Researcher: How does a small protein grip a surface where aromatic and aliphatic side chains lie among charged ones? It has to cover the oily parts without stranding a charge away from water. That is the problem at this site on the protocatechuate 3,4-dioxygenase alpha subunit from Streptosporangium.

The target sequence is: MNAVQPTPSQTVGPFFGYALPYDQGPDLVAEGHPGAITVAGRVLDGAGEPVPDAMLELWLGETGTRRALDRTGEGVSGFGRCPTGADGSYRFRTARPAGPYLAMLVFARGLLRSVATRVYLQDGPDPLLDTLDPARRATLVAEPVGEGTYRFDVRLQGEGETVFLEF

The starting minibinder, of 77 residues, is: GIYRIIVRVRVKRNGDVFKEFLELAANYFDVDAKIEIDKYLNVYIYGESEDEELLDQFLARIIFWAKQSGLEMKRLN

In silico complex, binder last:
Amino acid sequence: MNAVQPTPSQTVGPFFGYALPYDQGPDLVAEGHPGAITVAGRVLDGAGEPVPDAMLELWLGETGTRRALDRTGEGVSGFGRCPTGADGSYRFRTARPAGPYLAMLVFARGLLRSVATRVYLQDGPDPLLDTLDPARRATLVAEPVGEGTYRFDVRLQGEGETVFLEF
Amino acid sequence: GIYRIIVRVRVKRNGDVFKEFLELAANYFDVDAKIEIDKYLNVYIYGESEDEELLDQFLARIIFWAKQSGLEMKRLN
Repeated sequence: MNAVQPTPSQTVGPFFGYALPYDQGPDLVAEGHPGAITVAGRVLDGAGEPVPDAMLELWLGETGTRRALDRTGEGVSGFGRCPTGADGSYRFRTARPAGPYLAMLVFARGLLRSVATRVYLQDGPDPLLDTLDPARRATLVAEPVGEGTYRFDVRLQGEGETVFLEF
Repeated sequence: GIYRIIVRVRVKRNGDVFKEFLELAANYFDVDAKIEIDKYLNVYIYGESEDEELLDQFLARIIFWAKQSGLEMKRLN
């Protein structure tokens, strides 16, 4: 059975992590999970200032399921959420995706609507990346900054704005 | 028994990306989902589950995301 006890079901503003009844927050896998990676960065506005009131979701592909992951504490969550801190920072611990990227959603004050993006763990041939000039595609490629650690900043507007996928 | 939802969401572009997120959500909630996009970018979601609570959570996720994306949606059943 899922060992995580329900927390209060309501969502509380920019601190969604307090109230997520079935989510592990930003840790999609337990510490020590074989091959675990960290994806971390900051959410920045058009002036390059931190956005402390944002929420990110990271969606892991086919290897994660809610039910299979929770029974032993050794599973891989299919999804995680991380609110930004006062300095705009966020961090996820996850398994590596089966494909080239992790899917990400961003919710932030100052965004009229949520936006989608992709976190590519390395540059390479890709149907989306191949449509973008170098500066634009670079915004989708996380920077390796240590063993298993990737930096991915999200710039909501302005110079260096992250490529977003809108619906 | 088997519980079912049928939902339509109208997107303006990137239907394949929208479908990708729906598939990720369906997997997370253990929902058997068939997702079809027509030539007018109507996304039809046919979800089934033996677990009504998980299906309701999947539906709530679709509603939440459509609202946060400014998209028209309608439950058809």

Modeller: However believable they seem, all the structures and binding effects here are computed, not measured. The binder's first helix lies across the target's W59 and L105, its second helix reaches the target's E57 and F107, and several of its side chains gather around the target's last residue, F167. Each variant is compared with the reference, the best design so far.

Researcher: What does V17->E do? In the first helix, the binder's valine touches the target's L165 and F167.

Modeller: The variant ranks about level, so the reference stays. Glutamate keeps the contact with L165 and loses F167. Its methylene groups probably stand in for part of the valine.

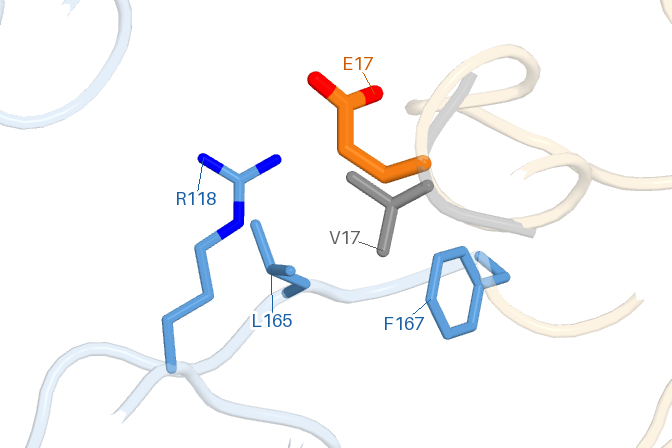
V17->E, with the old side chain in gray, the new one in orange and the target's R118, L165 and F167 in blue. Here and below, any dashes link polar atoms that lie close in one sampled model; a bond that most other predictions lack is treated as absent in the text.

Researcher: And V11->Q with D30->W? The binder's V11, in the first strand, rests on the target's F167, while its loop residue D30 has no steady partner.

Modeller: The ranking hardly moves, and neither substitution is kept. Glutamine only grazes F167, tryptophan lies against the target's R67, and the binder's N14 loses its hydrogen bond to the backbone of the target's E166. Gains and losses may cancel.

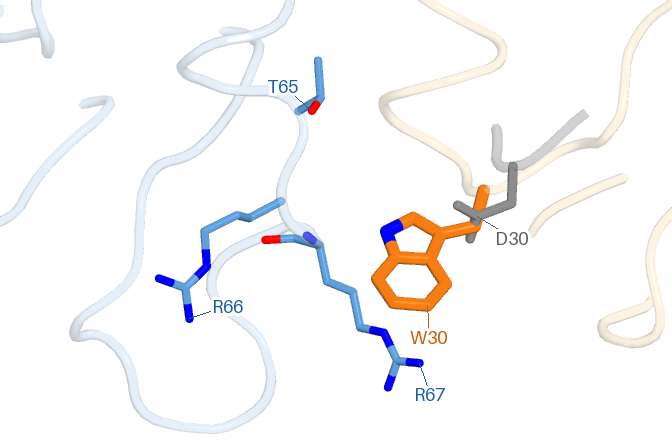
D30->W beside the target's T65, R66 and R67.

Researcher: The binder's F29, in the first helix, touches the target's Y22. What about F29->R?

Modeller: It ranks far lower and is dropped. No reliable placement of the binder emerges, so there are no new contacts to interpret. One possibility is that a positive charge is poorly tolerated near the target's R66 and R67.

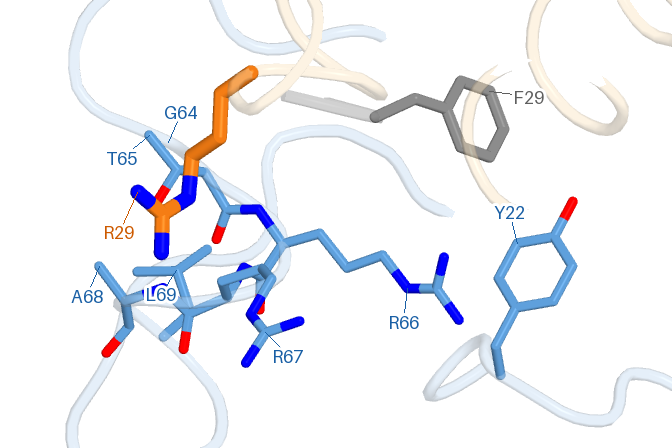
F29->R superimposed on the earlier design's pose, near the target's Y22, R66 and R67.

Researcher: What about F21->Y? This first-helix ring sits among the target's W59, A103, M104, L105 and A116.

Modeller: By the score it is roughly equivalent, and phenylalanine stays. Tyrosine keeps A103, L105 and A116, gives up W59 and M104, and forms a hydrogen bond to the backbone of the target's T117. Here the polar bond may just pay for the lost packing.

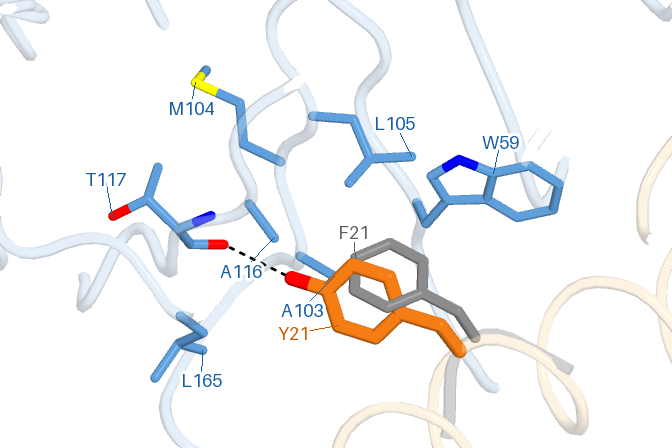
F21->Y among the target's W59, A103, L105, A116 and T117.

Researcher: Suppose the second helix takes F64->Y and K67->E. The phenylalanine touches the target's F107, and the lysine makes no lasting contact.

Modeller: The modelled interface improves, making this the reference. Tyrosine retains F107 and adds the target's L20, while glutamate finds no steady partner. Elsewhere, the binder's W65 gains a hydrogen bond to the target's E57. Broader packing or the altered charge could be helping, but the substitutions come together, so neither can take the credit.

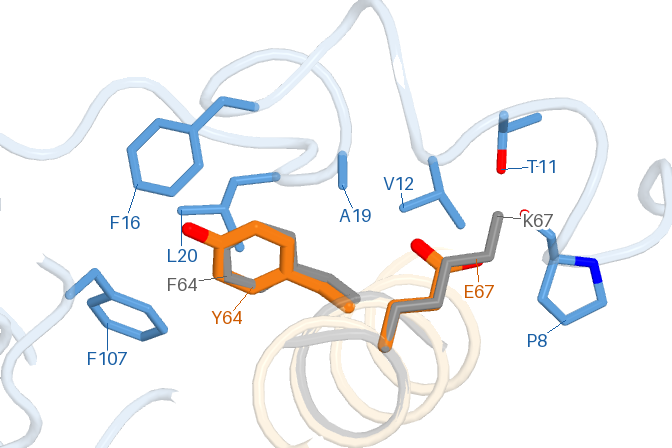
F64->Y and K67->E, with the old binder superimposed on the new pose, near the target's F16, L20 and F107.

Researcher: In this reference the binder's loop residue D30 brushes the target's R67. How does D30->Q fare?

Modeller: There is no clear difference, so aspartate remains. Glutamine settles against the target's T65. With the earlier tryptophan variant, this suggests a tolerant position where an extra contact counts for little.

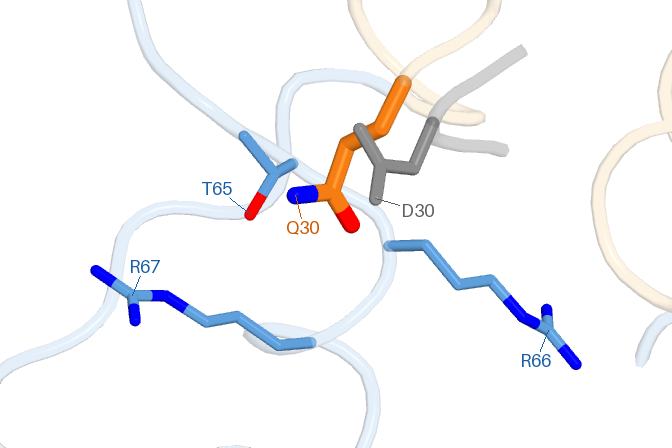
D30->Q beside the target's T65, R66 and R67.

Researcher: And Y28->D? The binder's tyrosine, in the first helix, lies against the target's W59, R66, G78 and F79.

Modeller: That variant is inferior by the score and is set aside. Aspartate still touches R66 and F79 and makes a hydrogen bond to the backbone of G78, but it no longer reaches W59. A small charged group is probably a poor replacement for a broad ring between aromatic neighbours.

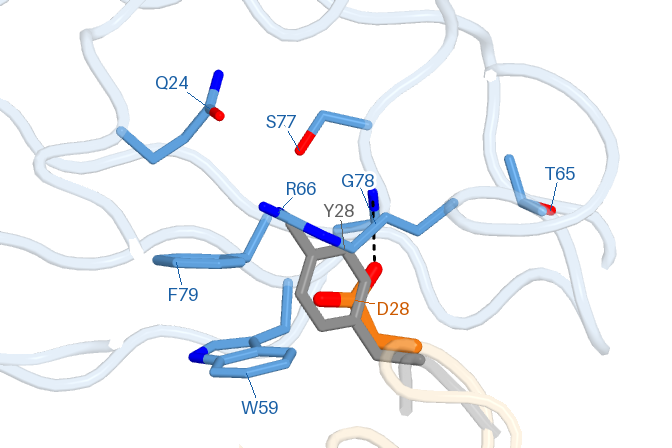
Y28->D with the target's W59, R66, G78 and F79.

Researcher: What happens with S69->F? This second-helix serine touches the target's F167 and forms hydrogen bonds with its R113 and S114, the former involving backbone.

Modeller: It ranks higher and becomes the reference. The ring contacts the target's L105, F107, S114, V115 and F167. The serine's hydrogen bonds go, as does a backbone bond between the binder's Q68 and the target's S114. Filling a largely nonpolar space appears to outweigh those losses, perhaps because water can satisfy the freed polar groups.

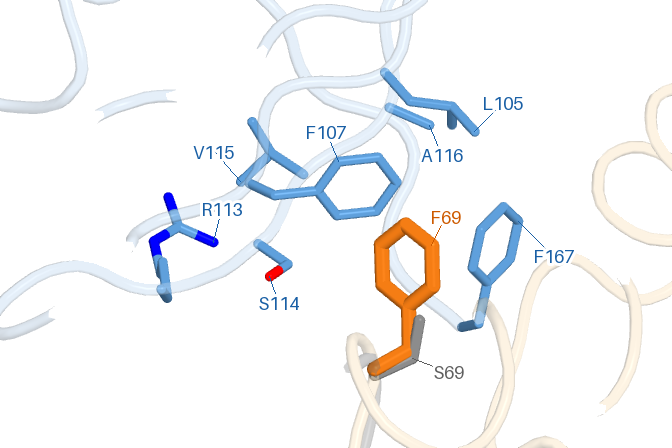
S69->F among the target's L105, F107, S114, V115 and F167.

Researcher: How does F21->Y behave on this reference? The binder's F21 now touches the target's F167 as well as its W59, A103, M104, L105 and A116.

Modeller: The modelled interface deteriorates, so F21 is retained. Tyrosine again trades W59 and M104 for a hydrogen bond to the backbone of the target's T117. Since that trade is neutral in the starting design, context seems to matter. With the binder's F69 sharing this patch, a hydroxyl may be harder to accommodate, though the contacts do not establish that.

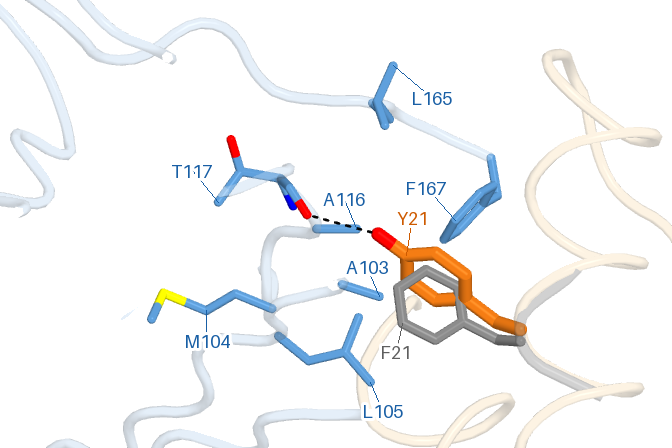
F21->Y with the target's A103, M104, L105, T117 and F167.

Researcher: Take V17->F with F29->H, both in the first helix. The valine touches the target's L165 and F167, and the phenylalanine now only skims its R66.

Modeller: The pair ranks alongside the reference and is not adopted. The binder's F17 meets the target's R118 and L165, while H29 skims R66 as before. Histidine is aromatic and mostly uncharged, which may be why position 29 accepts it here although arginine fares badly in the starting design.

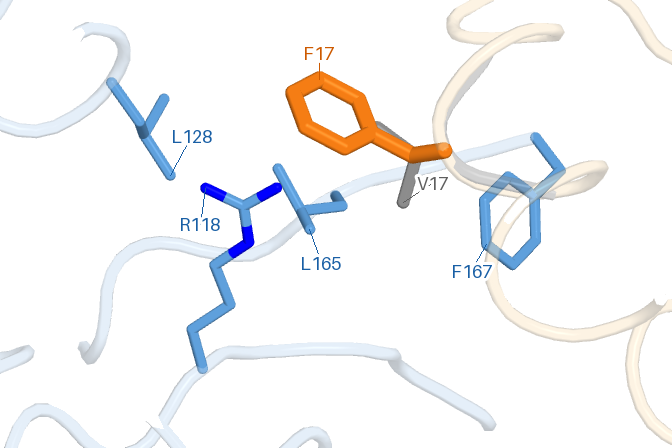
V17->F near the target's R118, L128, L165 and F167.

Researcher: What of V11->R with D56->E? The binder's V11 leans on the target's F167, and its D56, in the second helix, has no regular contact.

Modeller: This one ranks lower, and the reference stands. Neither new side chain holds on to the target. The binder's R13 also loses its salt bridge with the target's E166 and its packing on E166 and F167. Arginine at 11 may disturb the adjoining loop, but its effect cannot be separated from that of D56->E.

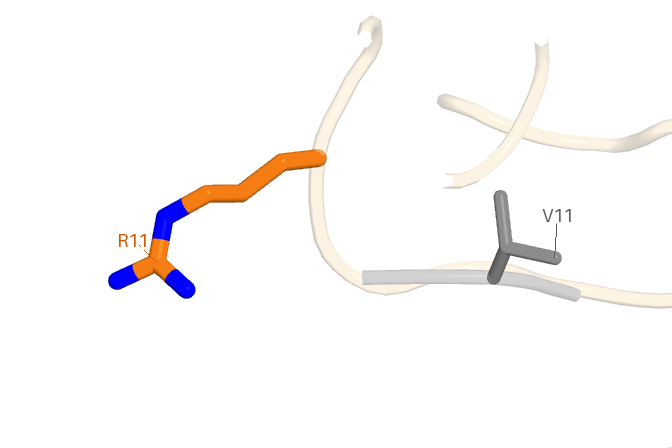
V11->R, with the old binder superimposed on the new pose and no target residue close enough to draw.

Researcher: And F21->Y together with A60->L? The binder's F21 occupies the patch around the target's W59 and L105, while its A60, in the second helix, has no steady partner.

Modeller: The combination is inferior by the score, so neither is carried forward. Tyrosine makes the same trade as before, and leucine lightly brushes the target's Y18 and A19. F21->Y alone already ranks lower on this reference, so it is the likely cause, and leucine does not rescue it.

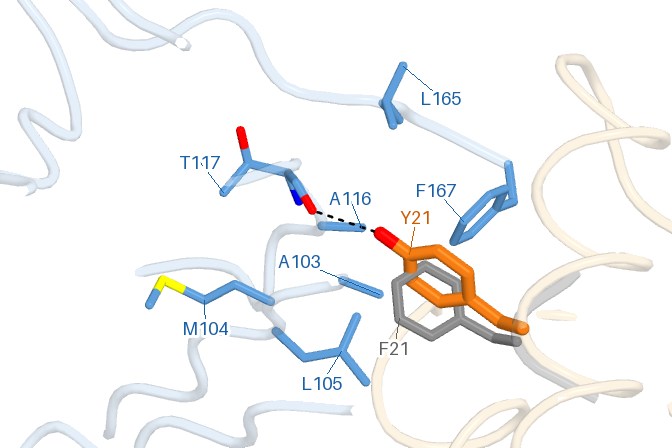
F21->Y beside the target's A103, L105, A116, T117 and F167.

Researcher: What does A60->Q do alone, replacing that same unengaged alanine?

Modeller: It is superior by the score and becomes the reference. Glutamine makes no steady target contact either, and a salt bridge between the binder's D30 and the target's R67 disappears. The contacts do not explain the gain.

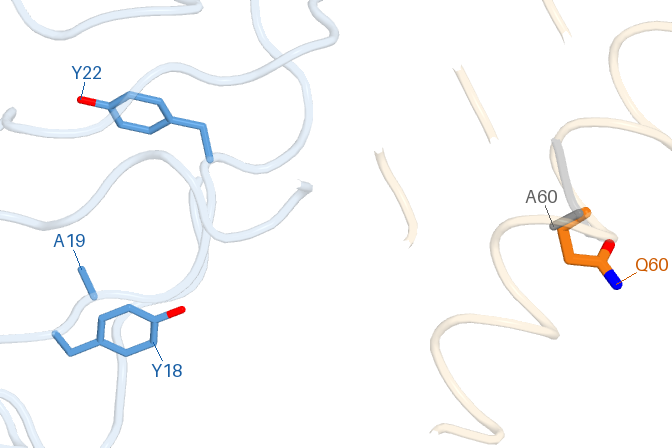
A60->Q with the target's Y18, A19 and Y22.

Researcher: The binder's A25, in the first helix, sits against the target's W59. What follows from A25->Y?

Modeller: The modelled interface deteriorates sharply, and alanine stays. Tyrosine still touches W59, but the binder's F21 loses the target's W59 and A116, and its E20 no longer rests on the target's Y101. The large ring probably acts as a wedge where a methyl group lets the helix lie close.

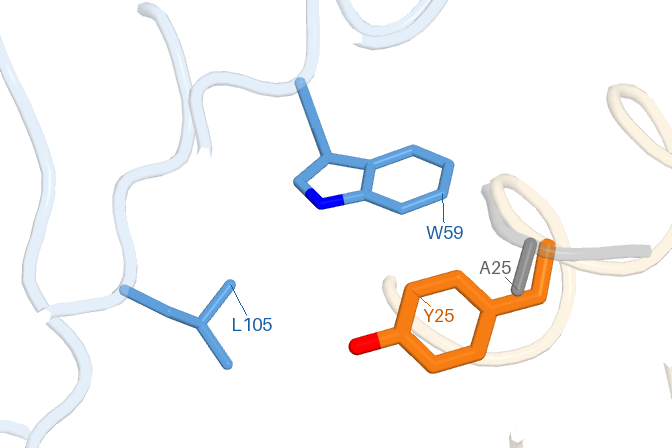
A25->Y next to the target's W59 and L105.

Researcher: And L24->I? That first-helix leucine touches the target's W59 and G61.

Modeller: It ranks lower and is not kept. Isoleucine touches the same residues, but the binder shifts. Its F21 and A25 both lose W59, and its E20 stops packing against the target's Y101, although some contacts form elsewhere. Isoleucine branches nearer the backbone, which may be enough to reseat the helix.

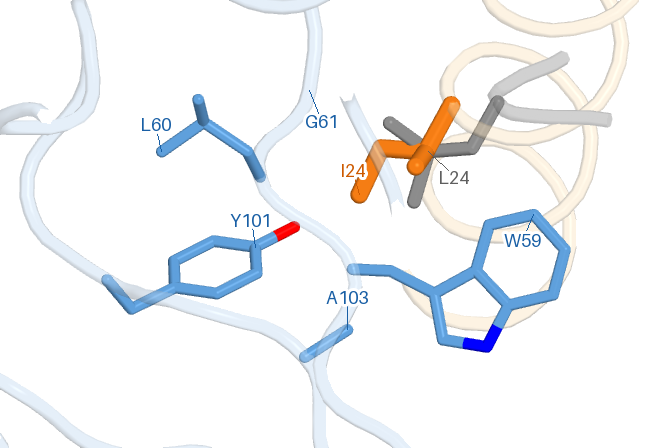
L24->I with the target's W59, G61, Y101 and A103.

Researcher: Which design is best overall?

Modeller: The one carrying F64->Y, K67->E, S69->F and A60->Q. It ranks far higher than the start, and its interface is predicted with confidence.

Its sequence is: GIYRIIVRVRVKRNGDVFKEFLELAANYFDVDAKIEIDKYLNVYIYGESEDEELLDQFLQRIIYWAEQFGLEMKRLN

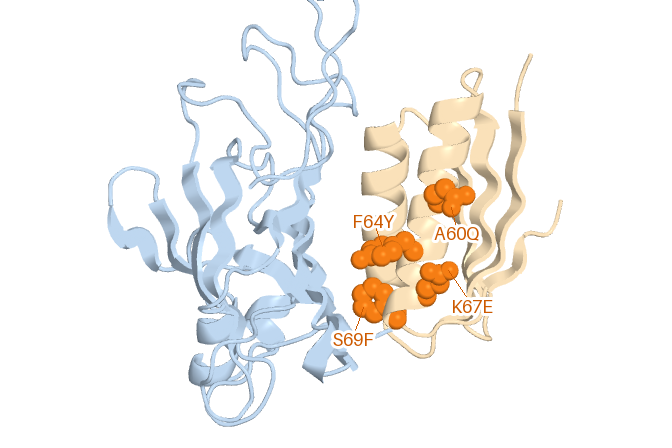
The final complex, with the target in pale blue, the binder in pale orange and the side chains that differ from the start as orange spheres.

Researcher: So what does this target want from a binder?

Modeller: The predictions favor closely fitted nonpolar packing. Around the target's W59, that means the binder's phenylalanine at 21, leucine at 24, a small residue at 25 and an aromatic ring at 28. Phenylalanine at binder position 69 covers the target's L105, F107 and F167, with the binder's V11 also against F167. Polar links accompany this core, as the binder's R13, E20 and R61 pair with the target's E166, R118 and E57, respectively. The binder's Y64 and E67 are favored as a pair, and its Q60 for reasons unseen, while positions 17 and 30 appear tolerant.

The predictions disfavor bulk at binder position 25, isoleucine at 24, aspartate at 28, arginine at 29 and possibly at 11, and tyrosine at 21 in the later background. At 21 and 28, a new hydrogen bond bought at the cost of packing brings no predicted gain.